# A nanobody against PTS sugar transporter subunit IIA

Target, PTS sugar transporter subunit IIA from Bacillota: IAIVVPFVLTVMFGKKRLAPEDLYRKDIYREENPENEIDGELAVEGGLDFVAPMTGRVLDLSDVEDKVFSDRLMGDGFAIELTESDVVSPVDGIVAMTYPSKHAFGLRADSGEEILIHIGMDTVELDGKGFESFVEANQRVKKGDLLCKVDLDYVKNQGKSLVSPVIFTSGEKVKLLNKETVKENEKIIEVEG

Starting nanobody (numbered sequentially, as is the target): QVQLVESGGGLVQPGGSLRLSCAASRSLSDFMAMGWYRQAPGKERESVASHRSDGVIDYADSVKGRFTISRDNAKNTVYLQMNSLKPEDTAVYYCTTVDRETIRQSWGQGTQVTVSS

Computed backbone of the complex, before any changes:
């Protein structure tokens, strides 16, 4: 069964200033208790309500020119080549993780899925320039809430791609609707996998 | 920024076994994913096995049931147990990691595995 037990991030402390590093460090805790292996079939109760977090051209993840994403080392997903500045939450949930360079956001959906939005390629190298974040770690968000504004011209002028992976890091399989382009807040994936 | 050193390769007969090791210069908790790729002469480097920090393990179809990835966090080491080896498994095997913070992939220098009678 393609839907396996999703891993739900558990915030050990709850304090906002410590939470991003604690969320990063959840793997230390899990490594001491190896393989909460995926066993059997698990249906996600409540179902995922997911909308496109970005406006742009839709790419299959296999077509992304970075093997970390195209080989699905981070999980299944898709990519959008961003053409407008707004990046929004695709789900109702919590911002589980933010990055100092503001180029990526980790989200935990109320339905249990964990999602990484990685804006552009190699954009960590921009050290936050060209990105304006509107959220913090542990902040609750609703579908469509603004996460980030991206200065598209700046990113392009620095020689960086705007192809932006959206990854289900909790292991769900993703099926894209047959679209070549998408606007933020539109449906982009089939939810009943 | 991270050094990955593979060992355990060699010459083995078809049906034999090898265990590859990859010692990392940093704590394995620094990585979102770890894994093994291989490259046969004239071919592109391909994924063999991966172990994500959340516990998810994936294998290439060609090695499922024969290869097992594992890790030892105390030794900062990732392993690939290779059983029932076939001539088609002949390749240079590379250890790889994906950094948690930068999401960049790092590679070791590789270890040769040759399966031949």
């Amino acid at each position: 069964i393609a839907i396996v037990v999703p891993f739900v991030l558990t915030v050990m402390f709850g304090k906002k200033r410590l939470a991003p590093e604690d969320l990063y460090r959840k793997d230390i805790y899990r490594e001491e208790n190896p393989e909460n292996e995926i066993d059997g079939e698990l249906a996600v109760e409540g179902g995922l309500d997911f909308v496109a977090p970005m406006t742009g051209r839709v790419l299959d993840l296999s077509d992304v020119e970075d093997k970390v994403f195209s080989d699905r080392l981070m999980g299944d997903g898709f990519a959008i080549e961003l053409t407008e500045s707004d990046v929004v939450s695709p789900v109702d949930g919590i911002v589980a993780m933010t990055y100092p360079s503001k180029h990526a956001f980790g989200l935990r959906a109320d339905s249990g899925e964990e999602i990484l939005i990685h804006i552009g390629m190699d954009t960590v190298e921009l050290d936050g320039k060209g990105f304006e974040s509107f959220v913090e770690a542990n902040q609750r968000v609703k579908k469509g809430d603004l996460l980030c504004k991206v200065d598209l011209d700046y990113v392009k002028n620095q020689g960086k791609s705007l192809v932006s992976p959206v990854i289900f890091t909790s292991g769900e399989k993703v099926k894209l609707l047959n679209k070549e382009t998408v606007k933020e807040n539109e449906k982009i994936i089939e939810v009943e996998g | 920024q991270v050094q990955l050193v593979e060992s355990g390769g060699g010459l083995v007969q078809p049906g034999g076994s090898l265990r590859l090791s990859c010692a990392a210069s940093r704590s394995l908790s620094d990585f979102m994913a770890m894994g093994w790729y291989r490259q046969a002469p004239g071919k592109e480097r391909e994924s063999v096995a991966s172990h994500r920090s959340d516990g998810v393990i994936d294998y290439a179809d060609s090695v499922k049931g024969r290869f097992t990835i594992s890790r030892d966090n105390a030794k900062n080491t990732v392993y690939l147990q290779m059983n029932s080896l076939k001539p088609e498994d002949t390749a240079v095997y590379y250890c790889t990691t994906v950094d948690r913070e930068t999401i960049r992939q790092s590679w070791g220098q590789g270890t040769q595995v040759t399966v031949s009678s």

Every structure and effect reported here came from computation rather than measurement.

## D54N

Binding was predicted to improve with D54N, in the nanobody's CDR2. The aspartate had only grazed target T169 and S170. In a shifted pose, the asparagine formed hydrogen bonds with target E114 and the backbone of T169. Swapping a carboxylate for an amide removed a negative charge near a glutamate and supplied a hydrogen-bond donor, either of which may have helped. The variant became the parent sequence.

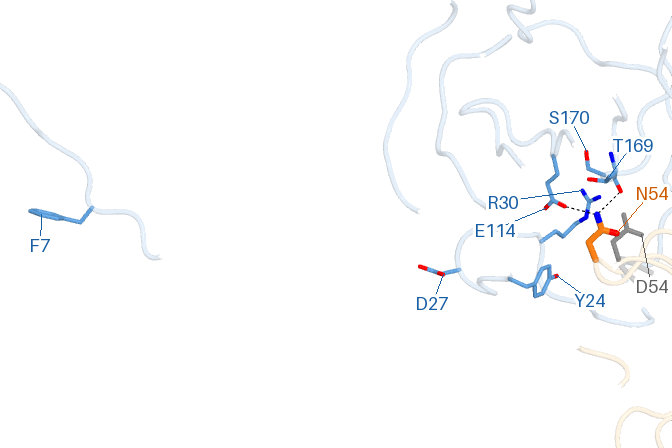
D54N near target E114, T169 and S170, with the old side chain in gray, the new one in orange and target residues in blue. Throughout, dashed lines are the polar contacts of just the one model drawn; only those that persist from model to model count as bonds in the text.

## M32L

The M32L variant, changed in CDR1, showed neither gain nor loss in predicted binding. Although the pose moved, leucine rested against target M74 just as methionine had. This contact apparently needed nothing specific to methionine. The parent sequence kept M32.

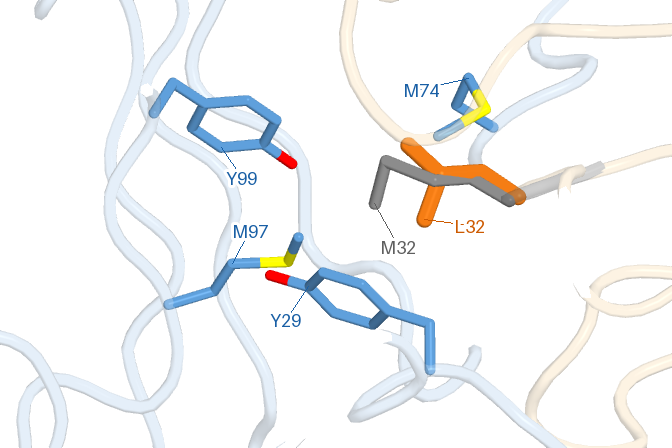
M32L beside target M74, M97 and Y99.

## Q105L

The Q105L substitution in CDR3 enhanced predicted affinity and was carried forward. Glutamine had packed against target V68, whereas leucine only brushed K67, V68 and L73. The nanobody also repositioned: its framework residues Y37 and W107 gained packing on target L73 and K67 respectively, while its V98 lost contact with L73. A nonpolar side chain plausibly suited this largely hydrophobic patch, but the benefit may have come from the neighbors' new contacts.

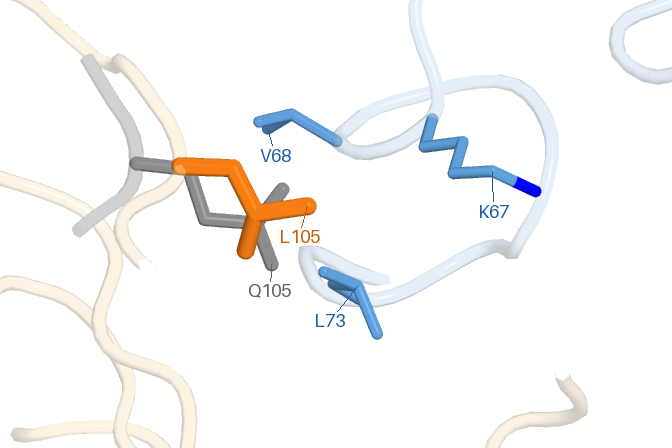
Q105L beside target K67, V68 and L73.

## S53N

On this prediction, S53N in CDR2 made binding no different. Serine had been in marginal contact with target K26. The pose shifted, and asparagine found no consistent partner for its amide. The change was not kept.

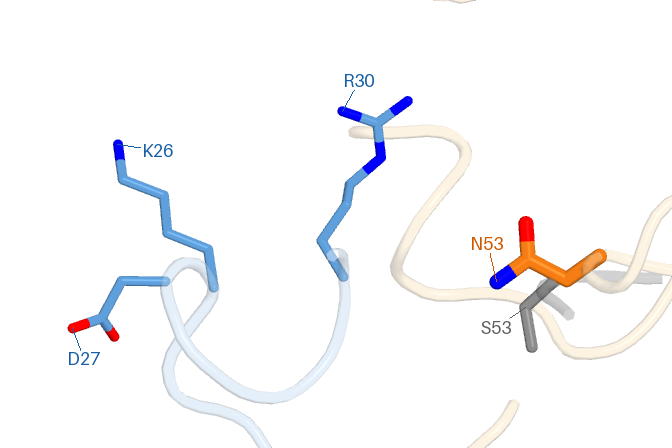
S53N near target K26, D27 and R30.

## S53Q

S53Q amounted to a non-event for modelled binding. Glutamine offered an amide with longer reach, yet it too gave up the serine's light touch on target K26 and formed nothing lasting in its place. That touch evidently counted for little. S53 stayed in the parent sequence.

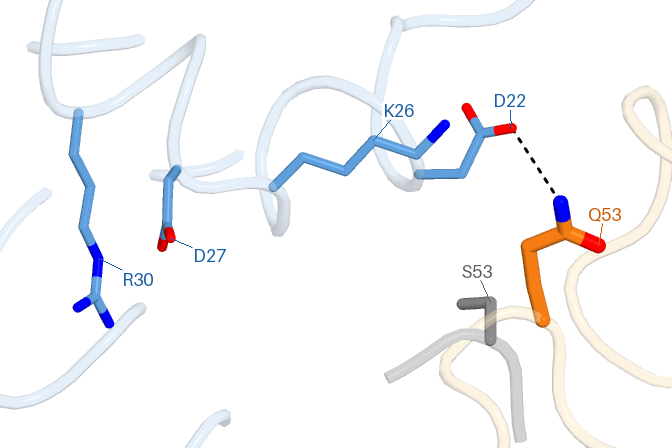
S53Q near target D22, K26, D27 and R30.

## S29E

Predicted binding held with S29E, in CDR1. Serine had no regular contact with the target, and glutamate just reached target K15 in an altered pose. The opposite charges did not form a salt bridge, and a glancing approach between flexible side chains would be expected to add little. The change was set aside.

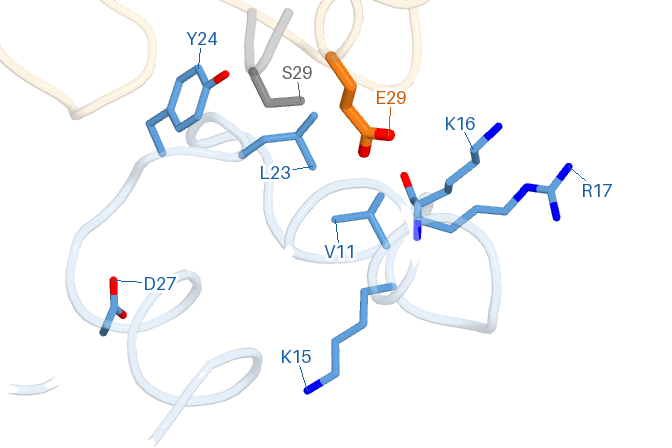
S29E near target K15, K16 and R17.

## M32F

The M32F variant was computed to bind about as well as the parent sequence. Phenylalanine kept the methionine's packing on target M74 and extended it to L23 and Y24. As the pose adjusted, nanobody V98 and I103 gained packing on target L73 and M74 respectively, and the backbone of nanobody R100 formed a hydrogen bond to target Y99. However, nanobody R52 lost its hydrogen bond to the target's L73 backbone. The gains and the loss may have cancelled, and M32 was retained.

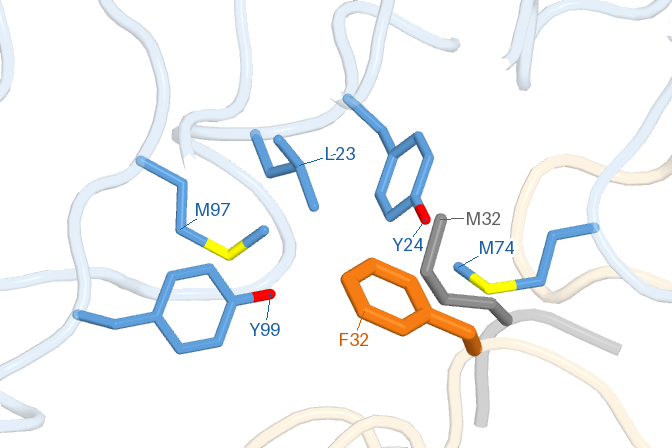
M32F among target L23, Y24 and M74.

## R52I

The R52I substitution in CDR2 reduced predicted affinity and was dropped. Arginine had packed on target M74 while hydrogen bonding to the backbone at L73 and T169. Isoleucine packed on M74 and T169, but its side chain could not donate hydrogen bonds. The pose shifted, costing nanobody V98 its contact with target M74 and nanobody W107 its contact with target K67. Hydrophobic packing seemed a poor replacement for a side chain that tied two target loops to the nanobody.

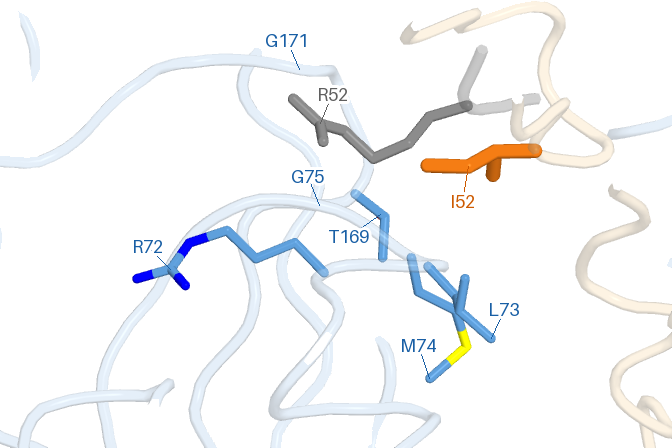
R52I beside target L73, M74 and T169.

## R100W

By this prediction, R100W in CDR3 left binding much as it was. Arginine had only skimmed target K26 and Y99. Tryptophan laid its ring against target P20, Y24 and M97, and its backbone hydrogen bonded to Y99. The accompanying shift, though, separated nanobody W107 from target K67. The added contact brought no net benefit, so the parent sequence kept R100.

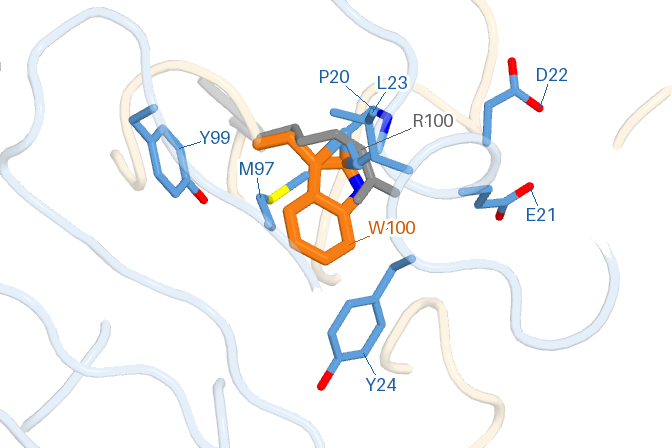
R100W among target P20, Y24, M97 and Y99.

## V98Y

V98Y, in CDR3, came out as a large loss for predicted binding. Valine had sat against target V68 and M74. With tyrosine, the complex could not be modelled reliably, so there were no new contacts to interpret. A bulky ring with a polar hydroxyl may not have fitted the hydrophobic space that valine occupied. The change was discarded.

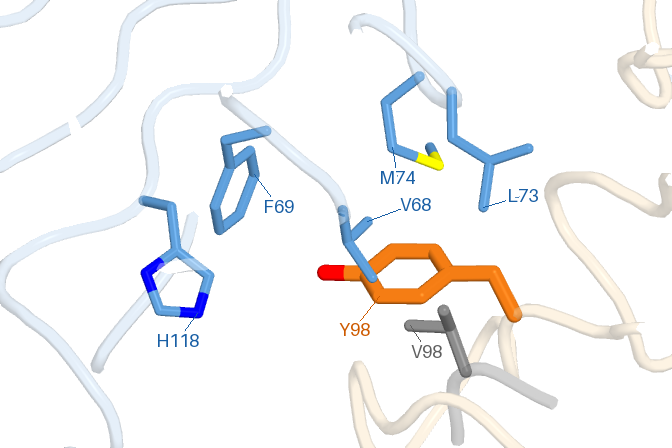
V98Y near target V68, F69, L73 and M74.

## I103A

Binding was predicted to worsen with I103A, also in CDR3. Isoleucine had nestled among target F69, Y99, L116 and H118, while alanine made only faint contact with V68, F69 and H118. In the shifted pose, nanobody R52 gained a hydrogen bond to the target's M74 backbone, and nanobody W107 came away from target K67. A lone methyl group probably left this largely nonpolar pocket underfilled. I103 was retained.

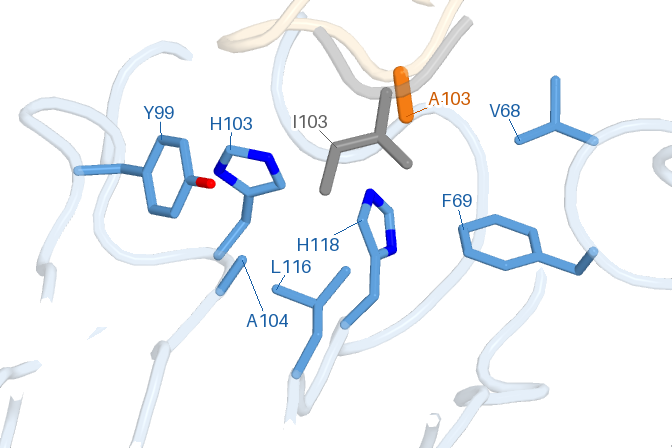
I103A among target F69, Y99, L116 and H118.

## N54K

The N54K variant was modelled as a weaker binder and was dropped. Asparagine had hydrogen bonded to the backbone of target T169. Lysine lost that bond as the pose moved, and it lay against target E114 without forming a salt bridge. Since asparagine outperformed both aspartate and lysine, the position seemed to reward a short, neutral donor more than either charge.

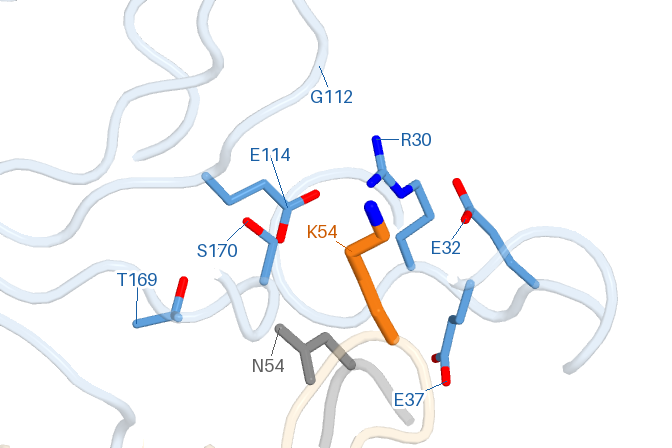
N54K near target E114, T169 and S170.

## T102S

The T102S substitution in CDR3 was neutral for predicted affinity. Threonine had lightly touched target V124, and serine did the same while also grazing H103. The threonine's methyl group appeared to contribute little in so loose a contact. The parent sequence was unchanged.

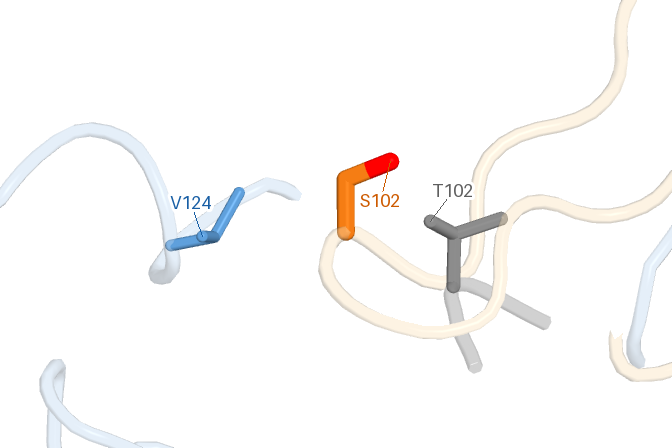
T102S beside target V124.

## S53V

On this prediction, S53V in CDR2 neither strengthened nor weakened binding. In a shifted pose, valine packed on target P20 and E21, replacing the serine's slight contact with K26. Serine, asparagine, glutamine and valine had all fared alike, suggesting that this position bore little of the interface. The change was not adopted.

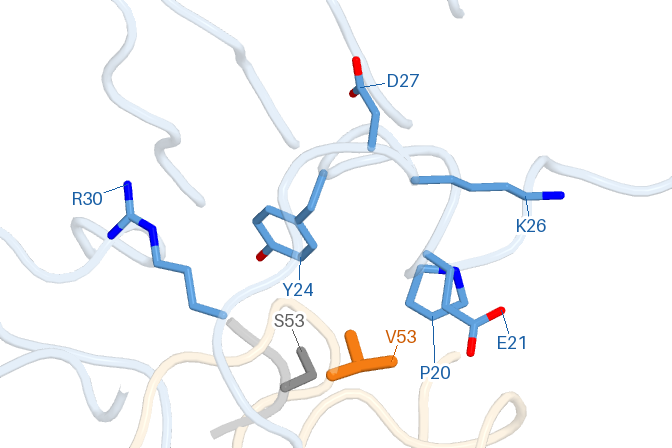
S53V near target P20, E21 and K26.

## A33V

A33V, in CDR1, counted as a gain for predicted binding and entered the parent sequence. Alanine had hardly reached target L73 and M74, whereas valine packed against L73. With the accompanying shift, nanobody R52 moved one backbone hydrogen bond from target L73 to M74, and nanobody I103 gained packing on M74 while V98 lost it. The two added methyl groups likely closed a small gap beside the hydrophobic loop, though the rearrangement may also have contributed.

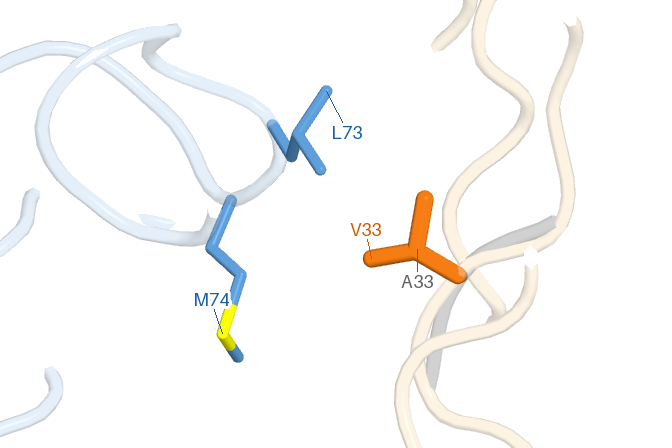
A33V beside target L73 and M74, with the previous nanobody laid onto the new pose.

## H51R

Computed binding held with H51R, in CDR2. The pose moved, but neither histidine nor arginine made persistent contact with the target. The added positive charge had no partner at the interface, consistent with the lack of effect. H51 was kept.

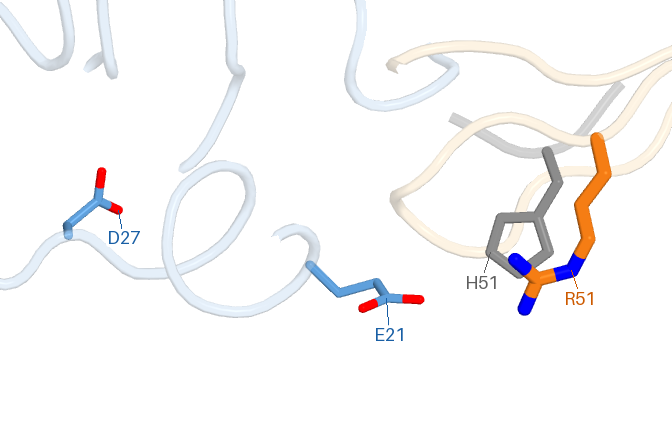
H51R with target E21 and D27.

## R52Y

The R52Y variant was predicted to bind far worse and was discarded. Arginine had packed on target M74 and hydrogen bonded to the backbone at M74 and T169. Tyrosine yielded no trustworthy pose, leaving its contacts unknown. Together with R52I, this suggested that the site depended on arginine's flexible reach and multiple donors, which a rigid ring with one hydroxyl could not match.

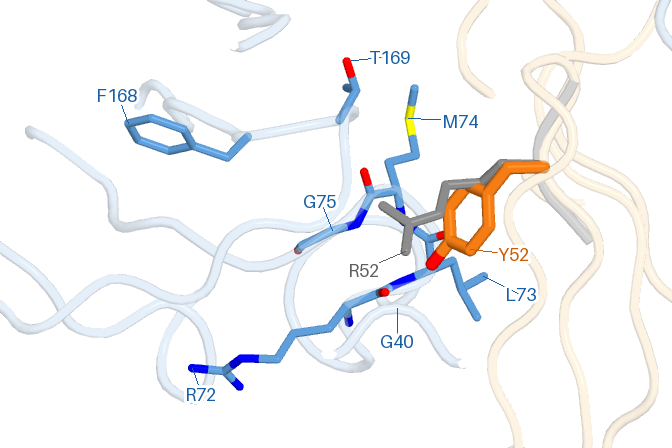
R52Y near target L73, M74 and T169, with the variant laid onto the pose of the parent sequence.

## V56I

The V56I substitution in CDR2 raised predicted affinity and was carried forward. Valine had been just within reach of target I38, T169 and S170, while isoleucine packed against S170. One extra carbon probably turned a loose approach into a snug fit, next to the loop segment already held by nanobody R52 and N54.

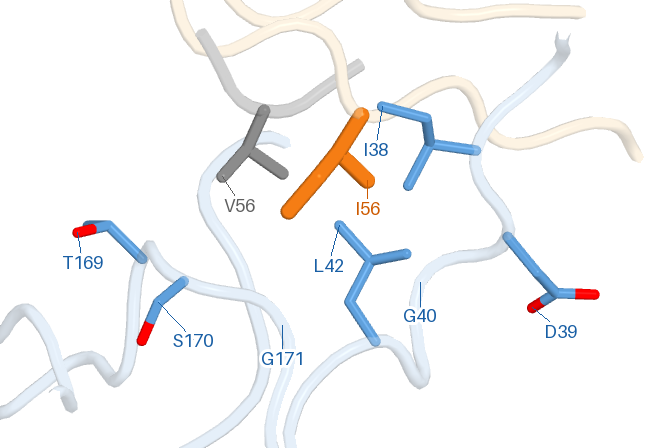
V56I near target I38, T169 and S170.

## The resulting design

The best design combined D54N, Q105L, A33V and V56I. It was predicted to bind far better than the starting nanobody, with a confidently modelled interface.

Final sequence: QVQLVESGGGLVQPGGSLRLSCAASRSLSDFMVMGWYRQAPGKERESVASHRSNGIIDYADSVKGRFTISRDNAKNTVYLQMNSLKPEDTAVYYCTTVDRETIRLSWGQGTQVTVSS

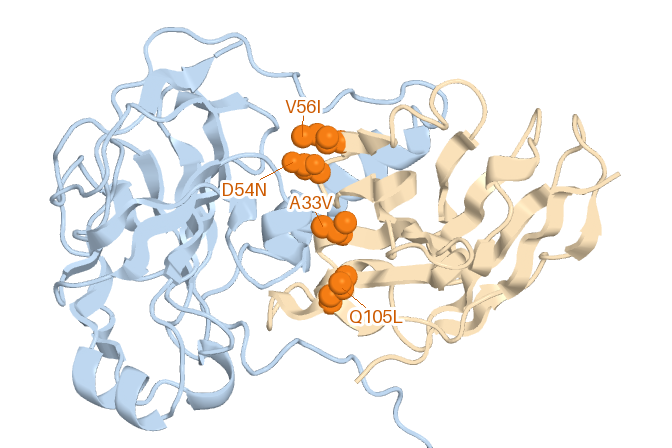
The whole final complex, with the target in pale blue, the nanobody in pale orange and the side chains that differ from the start as orange spheres.

## What the target wants from a binder

The predictions favored close nonpolar packing around target V68, F69, L73 and M74. Nanobody position 103 needed enough hydrophobic bulk, supplied by isoleucine, to fill the pocket formed by target F69, M74, Y99, L116 and H118. Compact valines suited position 33 against target L73 and position 98 against target V68. Leucine was preferred to glutamine at 105, beside target K67, and position 32 accepted methionine, leucine or phenylalanine against target M74.

In CDR2, the models favored donors to the target's backbone: arginine at 52, bridging M74 and T169, and asparagine at 54, also bonding to T169. Isoleucine at 56 added packing on target S170. In the final model, nanobody R104 formed salt bridges with target D122 and E125, Y37 hydrogen bonded to target D71, and W107 packed on target K67, although none of these three was varied.

The predictions argued against replacing nanobody R52 with isoleucine or tyrosine, placing tyrosine at 98, shrinking 103 to alanine, or putting aspartate or lysine at 54. The changes tried at 29, 51, 53, 100 and 102 made no appreciable difference, even when they added contacts. Overall, the models favored modest adjustments beside existing contacts over the introduction of large rings or new charges.